# Side-chain swaps in a minibinder for an M50 family metallopeptidase

The target is an M50 family metallopeptidase from Saccharopolyspora.

Target sequence: MSHYDPSNTDLDPDLLRIAAHEAGHAIVGVLNGGEVHEIKIYPASEGYAGVTRIKFADELLNELLIGLCAGHEAETLWSMRHLGYSRSKAFRSTKDGCHTDMALVRKYRRRDDNALTETAARGRAHSLLIQHWPRVERLTDRLACARRLTTAGV

Starting binder sequence: MEDDDEEDELEPVVSRSKVTERRERDPDTGKRSVWVTYKNTYRFRRRYTRRERERVRRERERR

In silico complex, binder last:
Amino acid sequence: MSHYDPSNTDLDPDLLRIAAHEAGHAIVGVLNGGEVHEIKIYPASEGYAGVTRIKFADELLNELLIGLCAGHEAETLWSMRHLGYSRSKAFRSTKDGCHTDMALVRKYRRRDDNALTETAARGRAHSLLIQHWPRVERLTDRLACARRLTTAGV
Amino acid sequence: MEDDDEEDELEPVVSRSKVTERRERDPDTGKRSVWVTYKNTYRFRRRYTRRERERVRRERERR
């Protein structure tokens, strides 16, 4: 927070978008009893890579599933608010970033009748993100500036 | 007033995601948990327009 300077306008929207993805995982994870240990962004070939590491107790399966949906949902919401995209455009432009996340949600659903469907988990993630959006945005900004945050920074 | 973002072709972000799980059990309590690691790699094929960049700046300033 204190190292962020909003008068410095060189922050890359692509960096902020991926930071929002990771912030979504982290905030929804924490709200649902997950223990966030690390979030980070670093340069990768022609772009960025983002990483979030969360620990869930085994009984928190549905909370884990909701968190899987939260990265793409946060990225979608960020794109709508900050790029002016319609939801359809924002969702389509971010869909590939959640492919394995959604495959895992569907995998657990097939194995456990009590597991949330993809639609239900995504709806729950959306609701949490809307309710806590200012916190998601603050974490997005902090992560984009700091590039790595641990538990105390989340 | 010009609207440059109407003329730009927006390409999808080329991305790859990976989710890994690592299960553990606390040897003292027997409590079981799972570490989830999300990794996403993004390659960006086009630059944002001036209008899009300015919108991001304005929205951040309103927070």

Every structure here is a model, and every verdict on binding is a prediction drawn from it, not a measurement.

Round 1. What does R32V/R60Y do to the starting design? Binder Arg32, on the second strand, forms a salt bridge and a backbone hydrogen bond with target Asp58. Binder Arg60, on the last helix, touches target Leu16 and bridges to Asp141. Result: predicted binding is essentially unchanged, so the start remains the working design. Val32 keeps the backbone bond, and Tyr60 rests against target Leu11 and Asp141. Both salt bridges go, suggesting that they are dispensable or that new packing compensates.

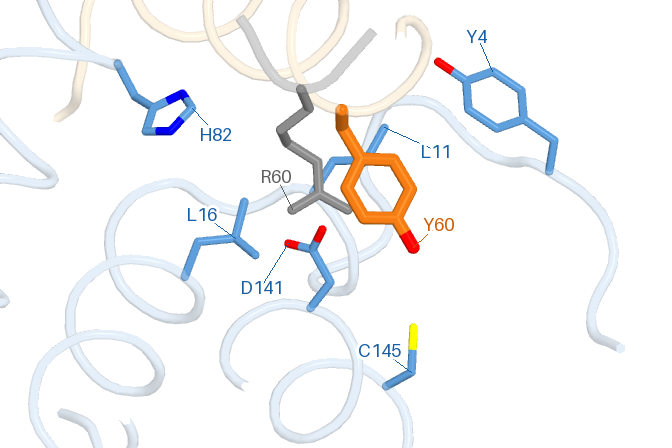
R60Y near target Leu11, Leu16 and Asp141, with the old side chain gray, the new one orange and target residues blue. These views use one predicted model apiece and draw its polar contacts as dashes; the discussion ignores those that don't recur across predictions.

Round 2. How does Y42G/V56F/E59N fare? Binder Tyr42, on the second strand, contacts target Ile18, hydrogen-bonds to His21 and Glu75, and pairs with Tyr48's backbone. The binder's helical Val56 sits against target Pro13, Trp78 and His82, while Glu59 grazes Arg81 and His82. Result: this is a poorer predicted binder and is dropped. Phe56 adds target Leu16 and Asn59 bonds to Arg81's backbone, but Gly42 loses almost everything, which may outweigh those gains.

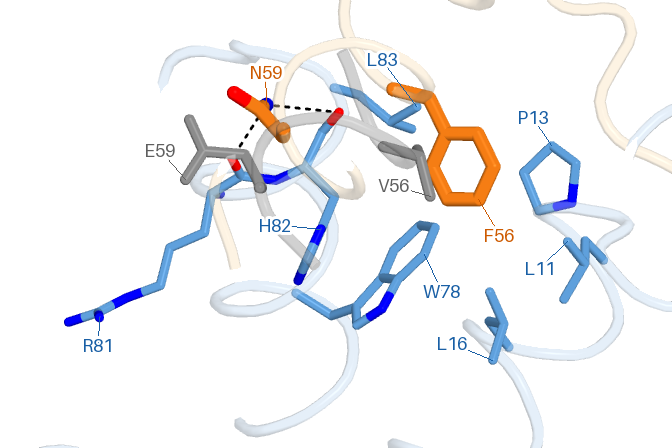
V56F and E59N beside target Pro13, Trp78, Arg81 and His82.

Round 3. What follows from W35Y/T41G/R55H? On the binder's second strand, Trp35 lies against target His37, Ile54 and Lys55, and Thr41 brushes Ala44, Tyr48 and Ala49. Its helical Arg55 rests on target His82, Leu83 and Gly84. Result: the variant is predicted to bind far worse and is discarded. No reliable complex emerges to inspect. Flexible glycine may destabilize the strand, though the swaps cannot be separated here.

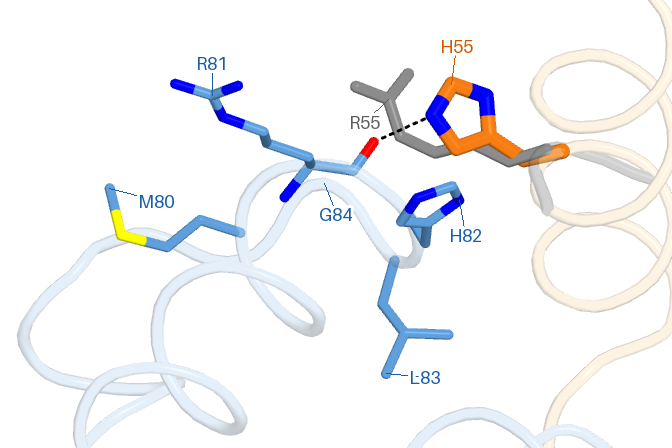
R55H near target His82, Leu83 and Gly84.

Round 4. What about L10E/R43K/R55H? The binder's loop residue Leu10 touches target Tyr85, its strand residue Arg43 touches Glu46, and its Arg55 again lies along His82 to Gly84. Result: predicted binding is improved, and this becomes the working design. Glu10 has no lasting contact, Lys43 forms a salt bridge with target Glu46, and His55 keeps the packing while bonding to His82's backbone. Either new polar link could help.

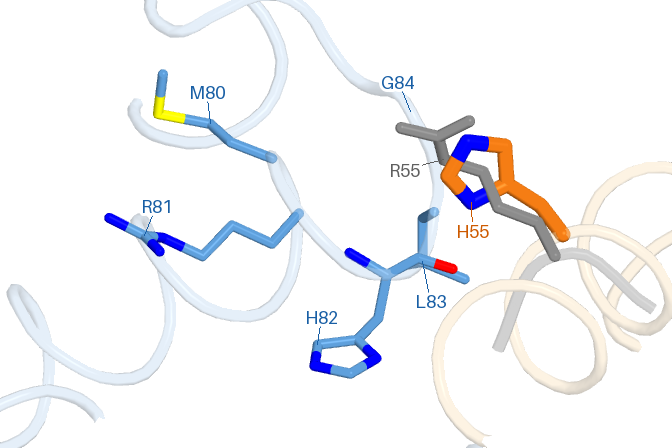
R55H alongside the target stretch from Met80 to Gly84.

Round 5. How does Y42N/F44Y compare? Binder Tyr42 contacts target Ile18, Tyr48 and Glu75. Binder Phe44, at the strand's end, lies against target Asp14, Gly47 and Tyr48 and pairs with Glu46's backbone. Result: it is far inferior by the score and is set aside. The model cannot place the binder with confidence. Small, polar asparagine plausibly covers Ile18 poorly, although Tyr44 may share the blame.

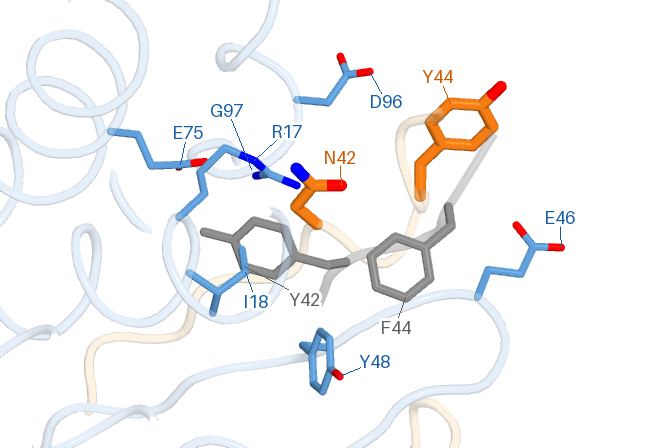
Y42N and F44Y near target Ile18, Glu46, Tyr48 and Glu75.

Round 6. What happens with K18L/R23F/S33R? On the binder's first strand, Lys18 skims target Thr100, while Arg23 bridges to Asp58 and hydrogen-bonds to Tyr108. Binder Ser33 touches target Lys55. Result: predicted binding is sharply reduced, and the swaps are dropped. With no trustworthy arrangement, the reasons are guesses: phenylalanine cannot make arginine's polar links, and Arg33 would bring positive charge near target Lys55.

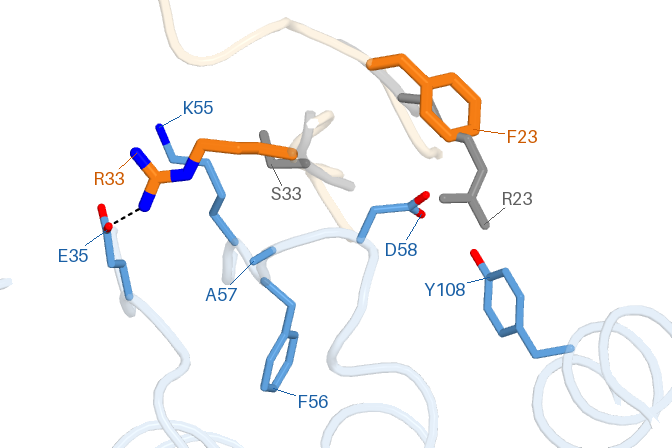
S33R and R23F near target Lys55, Asp58 and Tyr108.

Round 7. Does E11R/V13S/Y38M shift the prediction? The binder's loop residue Glu11 contacts target Tyr85 and Ser93, and its Val13 grazes Asp14 and Arg17. Binder Tyr38, midway along the second strand, nestles among target His25, Thr52, Ile54, Gly67 and Leu68. Result: predicted binding is about the same, and the working design stands. Arg11 and Ser13 make only glancing contact. Met38 keeps target His25, Leu68 and the backbone pairing with Thr52, so a flexible hydrophobic chain may do much of the ring's job.

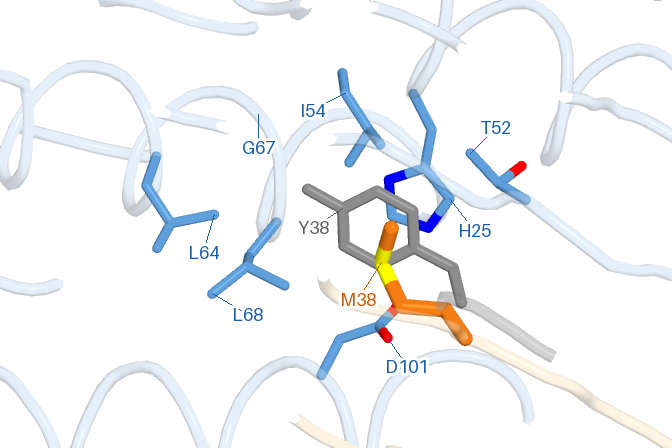
Y38M among target His25, Thr52, Ile54 and Leu68.

Round 8. What is the effect of E21N/V56M? Binder Glu21, on the first strand, both leans on and hydrogen-bonds to target Tyr108. Binder Val56 touches target Pro13 and His82. Result: this is a much poorer predicted binder and is not kept. Asn21 retains the bond but not the packing. Met56 reaches target Leu11, Leu16 and Trp78, while binder His55 and Arg23 lose their bonds to target His82 and Tyr108. Extra bulk may displace the helix, but these shifts hardly explain so large a drop.

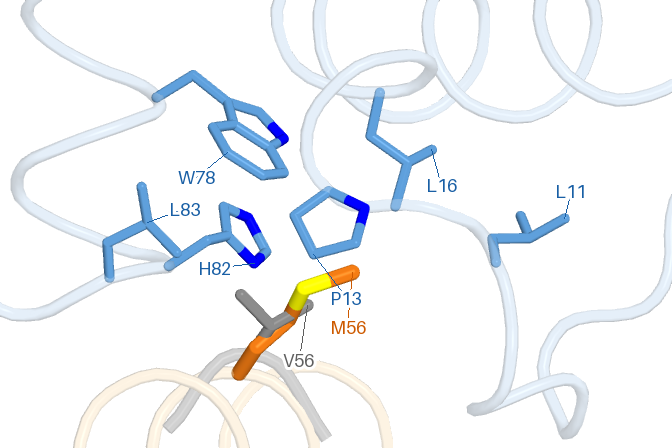
V56M near target Leu11, Pro13, Leu16, Trp78 and His82.

Round 9. Where does E11Q/S17V/F44W lead? Binder Glu11 contacts target Tyr85 and Ser93. Binder Ser17, on the first strand, hydrogen-bonds with target His72, Gly97 and Thr100, and binder Phe44 covers Asp14, Gly47 and Tyr48. Result: the design is predicted to bind worse and is dropped. Gln11 loses contact, Val17 merely touches target Cys98, and Trp44 no longer covers Asp14 or Tyr48. Removing serine's hydroxyl from a polar site is one likely cost.

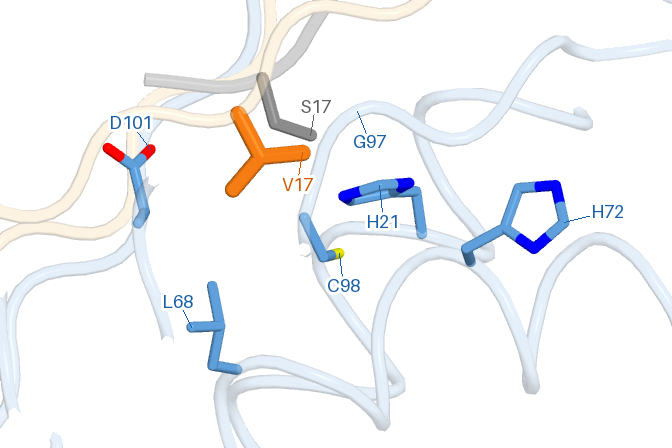
S17V near target His72, Gly97 and Cys98.

Round 10. How does W35S/H55D turn out? Binder Trp35 rests on target His37 and Lys55, while binder His55 lies along His82 to Gly84 and bonds to His82's backbone. Result: predicted binding is greatly reduced, so neither swap stays. Ser35 only skims target Ile54 and Lys55, and Asp55 holds no steady contact. Both side chains are probably too short to cover the surfaces the rings did.

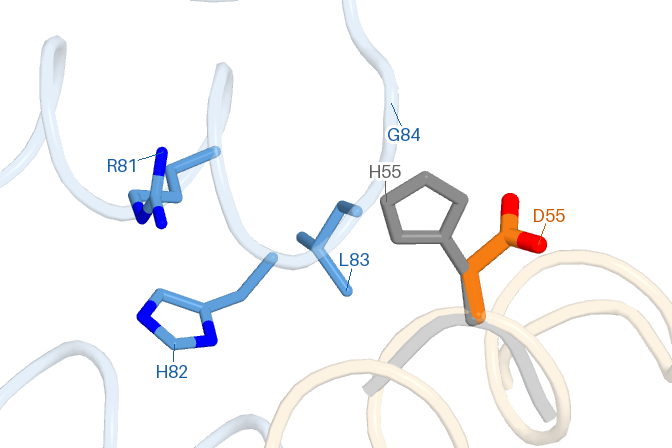
H55D beside target His82, Leu83 and Gly84.

Round 11. What comes of F44S/R60Y? Binder Phe44 covers target Asp14, Gly47 and Tyr48, and binder Arg60 contacts Leu16 and Asp141. Result: the pair is inferior by the score and is left behind. Tyr60 touches target Leu11 and Leu16 and hydrogen-bonds to Asp141, whereas Ser44 keeps only the backbone bond to Glu46. Lost aromatic packing at position 44 seems the likelier cause.

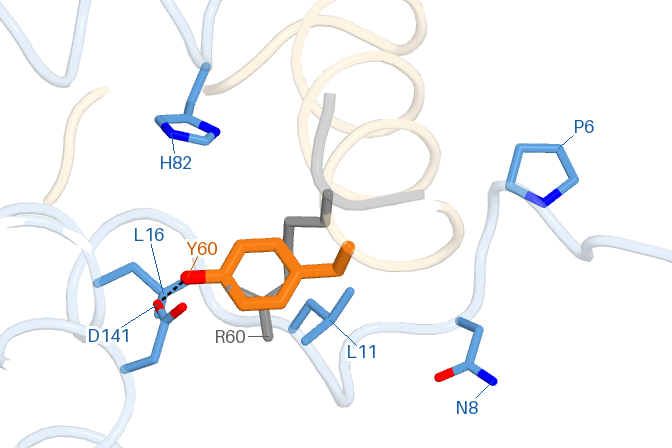
R60Y near target Leu11, Leu16 and Asp141.

Round 12. What does V14S/W35Y bring? Binder Val14, on the first strand, has no regular target partner, and binder Trp35 rests on target His37 and Lys55. Result: this is a better predicted binder and becomes the working design. Ser14 is equally unengaged and Tyr35 keeps the same partners, so local contacts do not explain the gain. Elsewhere, binder Ser15 bonds to target His72 and binder Glu11 reaches Arg92. With W35Y and R55H both now accepted, T41G is the main suspect in round 3.

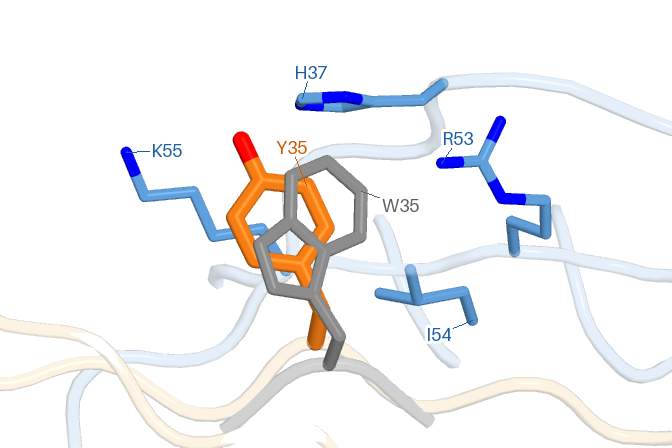
W35Y beside target His37 and Lys55.

Round 13. How does the design respond to T41S/Y42A? Binder Thr41 brushes target Tyr48 and Ala49, while binder Tyr42 contacts Ile18 and Tyr48 and hydrogen-bonds to His21 and Glu75. Result: it is predicted to bind much worse and is discarded. No dependable complex forms in the model. Alanine probably leaves Ile18 uncovered, and serine favors a strand less than threonine does.

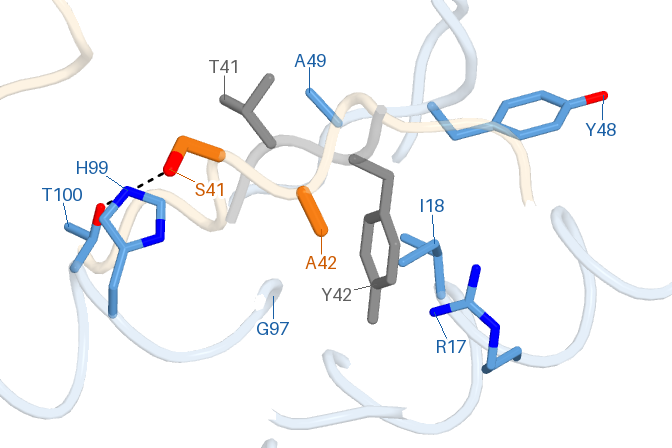
Y42A and T41S near target Ile18, Tyr48 and Ala49.

Round 14. What about V34D/T37L/R53I? On the binder's second strand, Val34 pairs with target Phe56's backbone and Thr37 touches target Arg53. The binder's own Arg53, in the helix, grazes target Pro13. Result: predicted binding is reduced by a wide margin, and the swaps are dropped. The binder's placement is uncertain. Aspartate suits strands poorly and would put a charge near hydrophobic Phe56, making it a plausible but unproven cause.

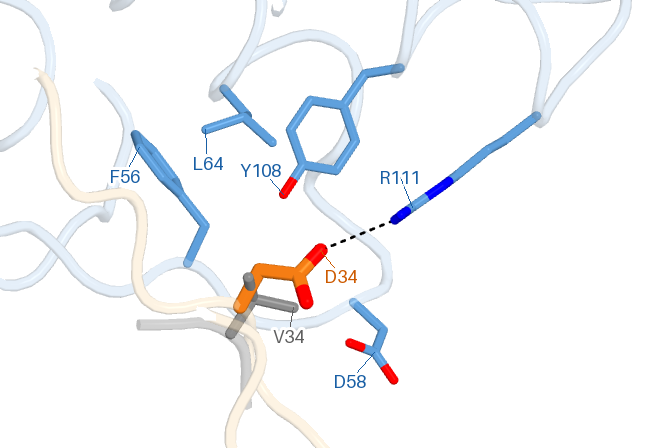
V34D near target Phe56, Asp58 and Leu64.

Round 15. How does V36I/E61Q/R63W perform? Binder Val36 pairs with target Ile54's backbone and touches Leu64. At the binder's far end, Glu61 skims target Thr9 and Arg63 has no steady partner. Result: the variant is far inferior by the score and is not kept. Ile36 keeps valine's contacts, Gln61 is unengaged, and Trp63 meets target Glu137. Several contacts gained in round 12 vanish, but the size of the loss remains unexplained.

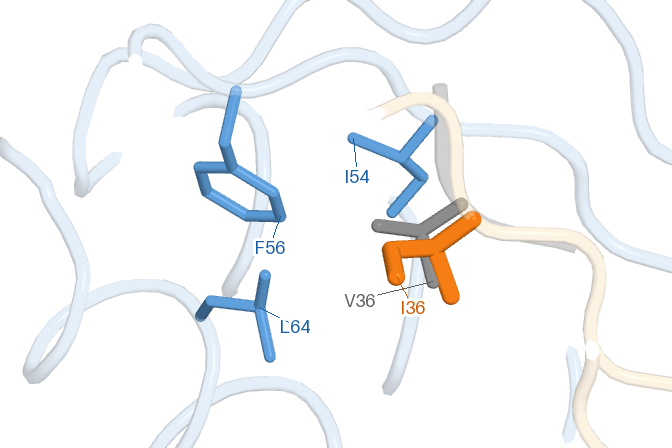
V36I beside target Ile54, Phe56 and Leu64.

Round 16. Does Y48F/E59Q make a difference? The binder's loop residue Tyr48 lies against target Pro13, Asp14 and Leu83 and hydrogen-bonds to Arg17. Binder Glu59 touches target Arg81 and His82. Result: predicted binding is practically unchanged, and the working design stays. Phe48 preserves the packing without the bond, and Gln59 keeps target His82. The ring at position 48 apparently matters more than its hydroxyl.

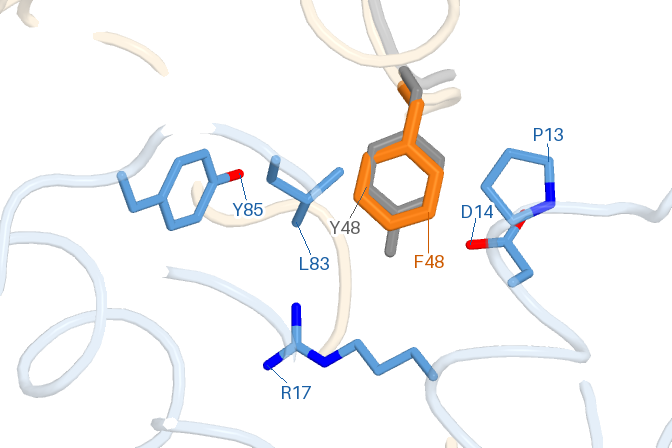
Y48F near target Pro13, Asp14, Arg17 and Leu83.

Round 17. What happens with Y42R/R60S? Binder Tyr42 contacts target Ile18, His21, Tyr48 and Glu75. Binder Arg60 touches target Leu11 and Leu16 and bridges to Asp141. Result: this is a far poorer predicted binder and is set aside. Arg42 gains a salt bridge to target Glu75 but leaves Ile18 and approaches positively charged Arg17, while Ser60 only grazes Leu11. Repulsion and lost packing could both contribute.

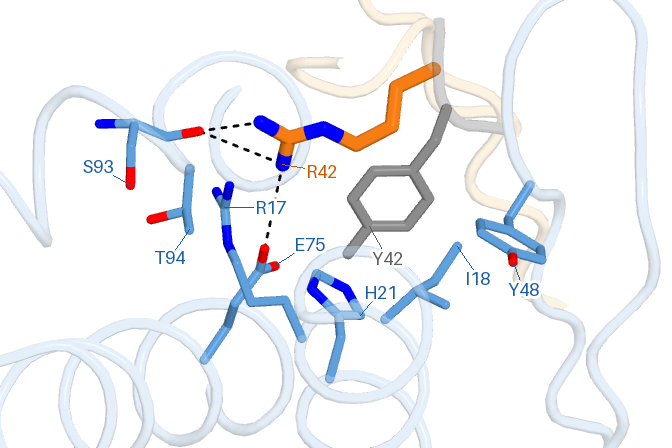
Y42R near target Arg17, Ile18 and Glu75.

Round 18. How does Y42N/H55F compare? Binder Tyr42 again lies against target Ile18 and bonds to His21 and Glu75, while binder His55 bonds to target His82's backbone. Result: the design is predicted to bind far worse and is dropped. As in round 5, no convincing complex appears, which casts suspicion on the shared Asn42. Phenylalanine also lacks histidine's hydrogen-bonding nitrogens.

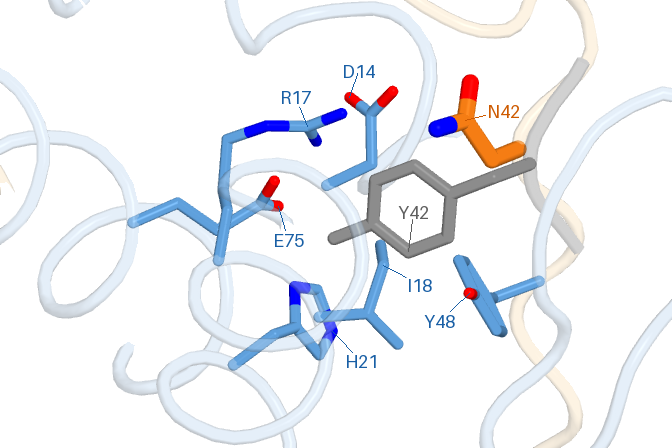
Y42N near target Ile18, His21 and Glu75.

Round 19. What does Y42L/R60Y do? Binder Tyr42 has its packing against target Ile18 and Tyr48 and its bonds to His21 and Glu75. Binder Arg60 contacts target Leu11, Leu16 and Asp141. Result: it is superior by the score and becomes the working design. Leu42 gives up the side-chain bonds but fits against target Arg17 and Ile18, keeping the backbone pairing. Tyr60 touches target Tyr4 and Leu16 and hydrogen-bonds to Asp141. Neither swap is tested alone, but every replacement tried at 42 fits the inference that hydrophobic bulk matters more there than polar bonds.

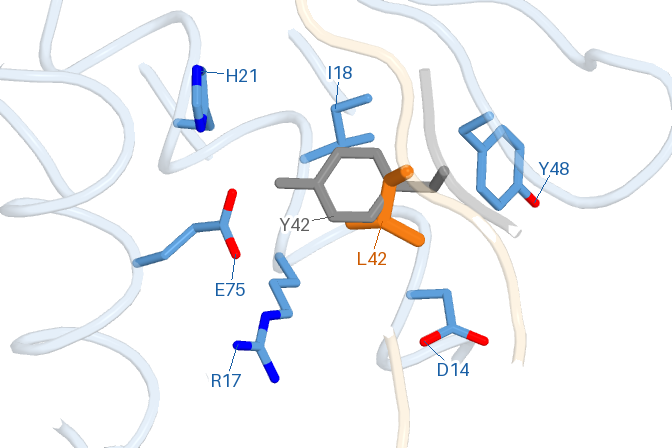
Y42L near target Arg17, Ile18 and Tyr48.

The best design overall comes from round 19. It carries L10E/V14S/W35Y/Y42L/R43K/R55H/R60Y and is predicted to bind far better than the start.

Final binder sequence: MEDDDEEDEEEPVSSRSKVTERRERDPDTGKRSVYVTYKNTLKFRRRYTRREREHVRREYERR

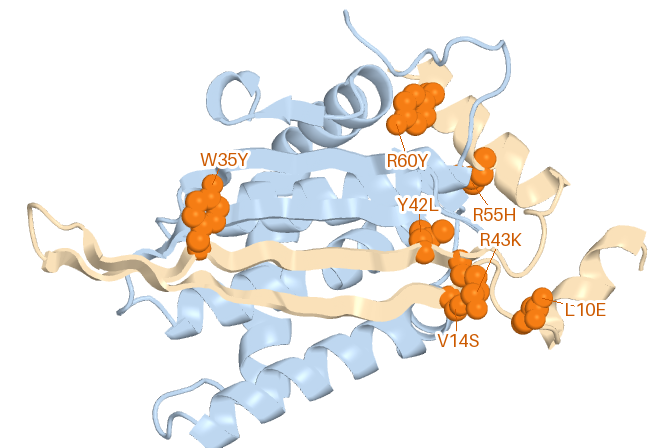
The final complex, target pale blue and binder pale orange, with side chains that differ from the start as orange spheres.

What does this target want? The predictions favor a binder strand, positions 32 to 44, whose backbone pairs with the target from Asp58 back to Glu46. Along it they favor valines at 34 and 36 near target Phe56 and Leu64, an aromatic ring at 35, a large hydrophobic residue at 38 against Leu68, leucine at 42 against Ile18, lysine at 43 facing Glu46, and phenylalanine at 44.

On the binder's first strand, the models favor serines at 15 and 17 bonding to target His72, glutamate at 21 beside Tyr108, and arginine at 23 facing Asp58. Beyond the strands, they favor a ring at 48 and compact valine at 56 against target Pro13, histidine at 55 beside His82, and tyrosine or arginine at 60 reaching Leu16 and Asp141.

Since the swaps come in groups, the warnings are tentative. The predictions disfavor tiny, polar or positively charged replacements for the hydrophobic contact at binder position 42, glycine or aspartate within the pairing strand, short side chains at 35, 44, 55 and 60, and added bulk at 56.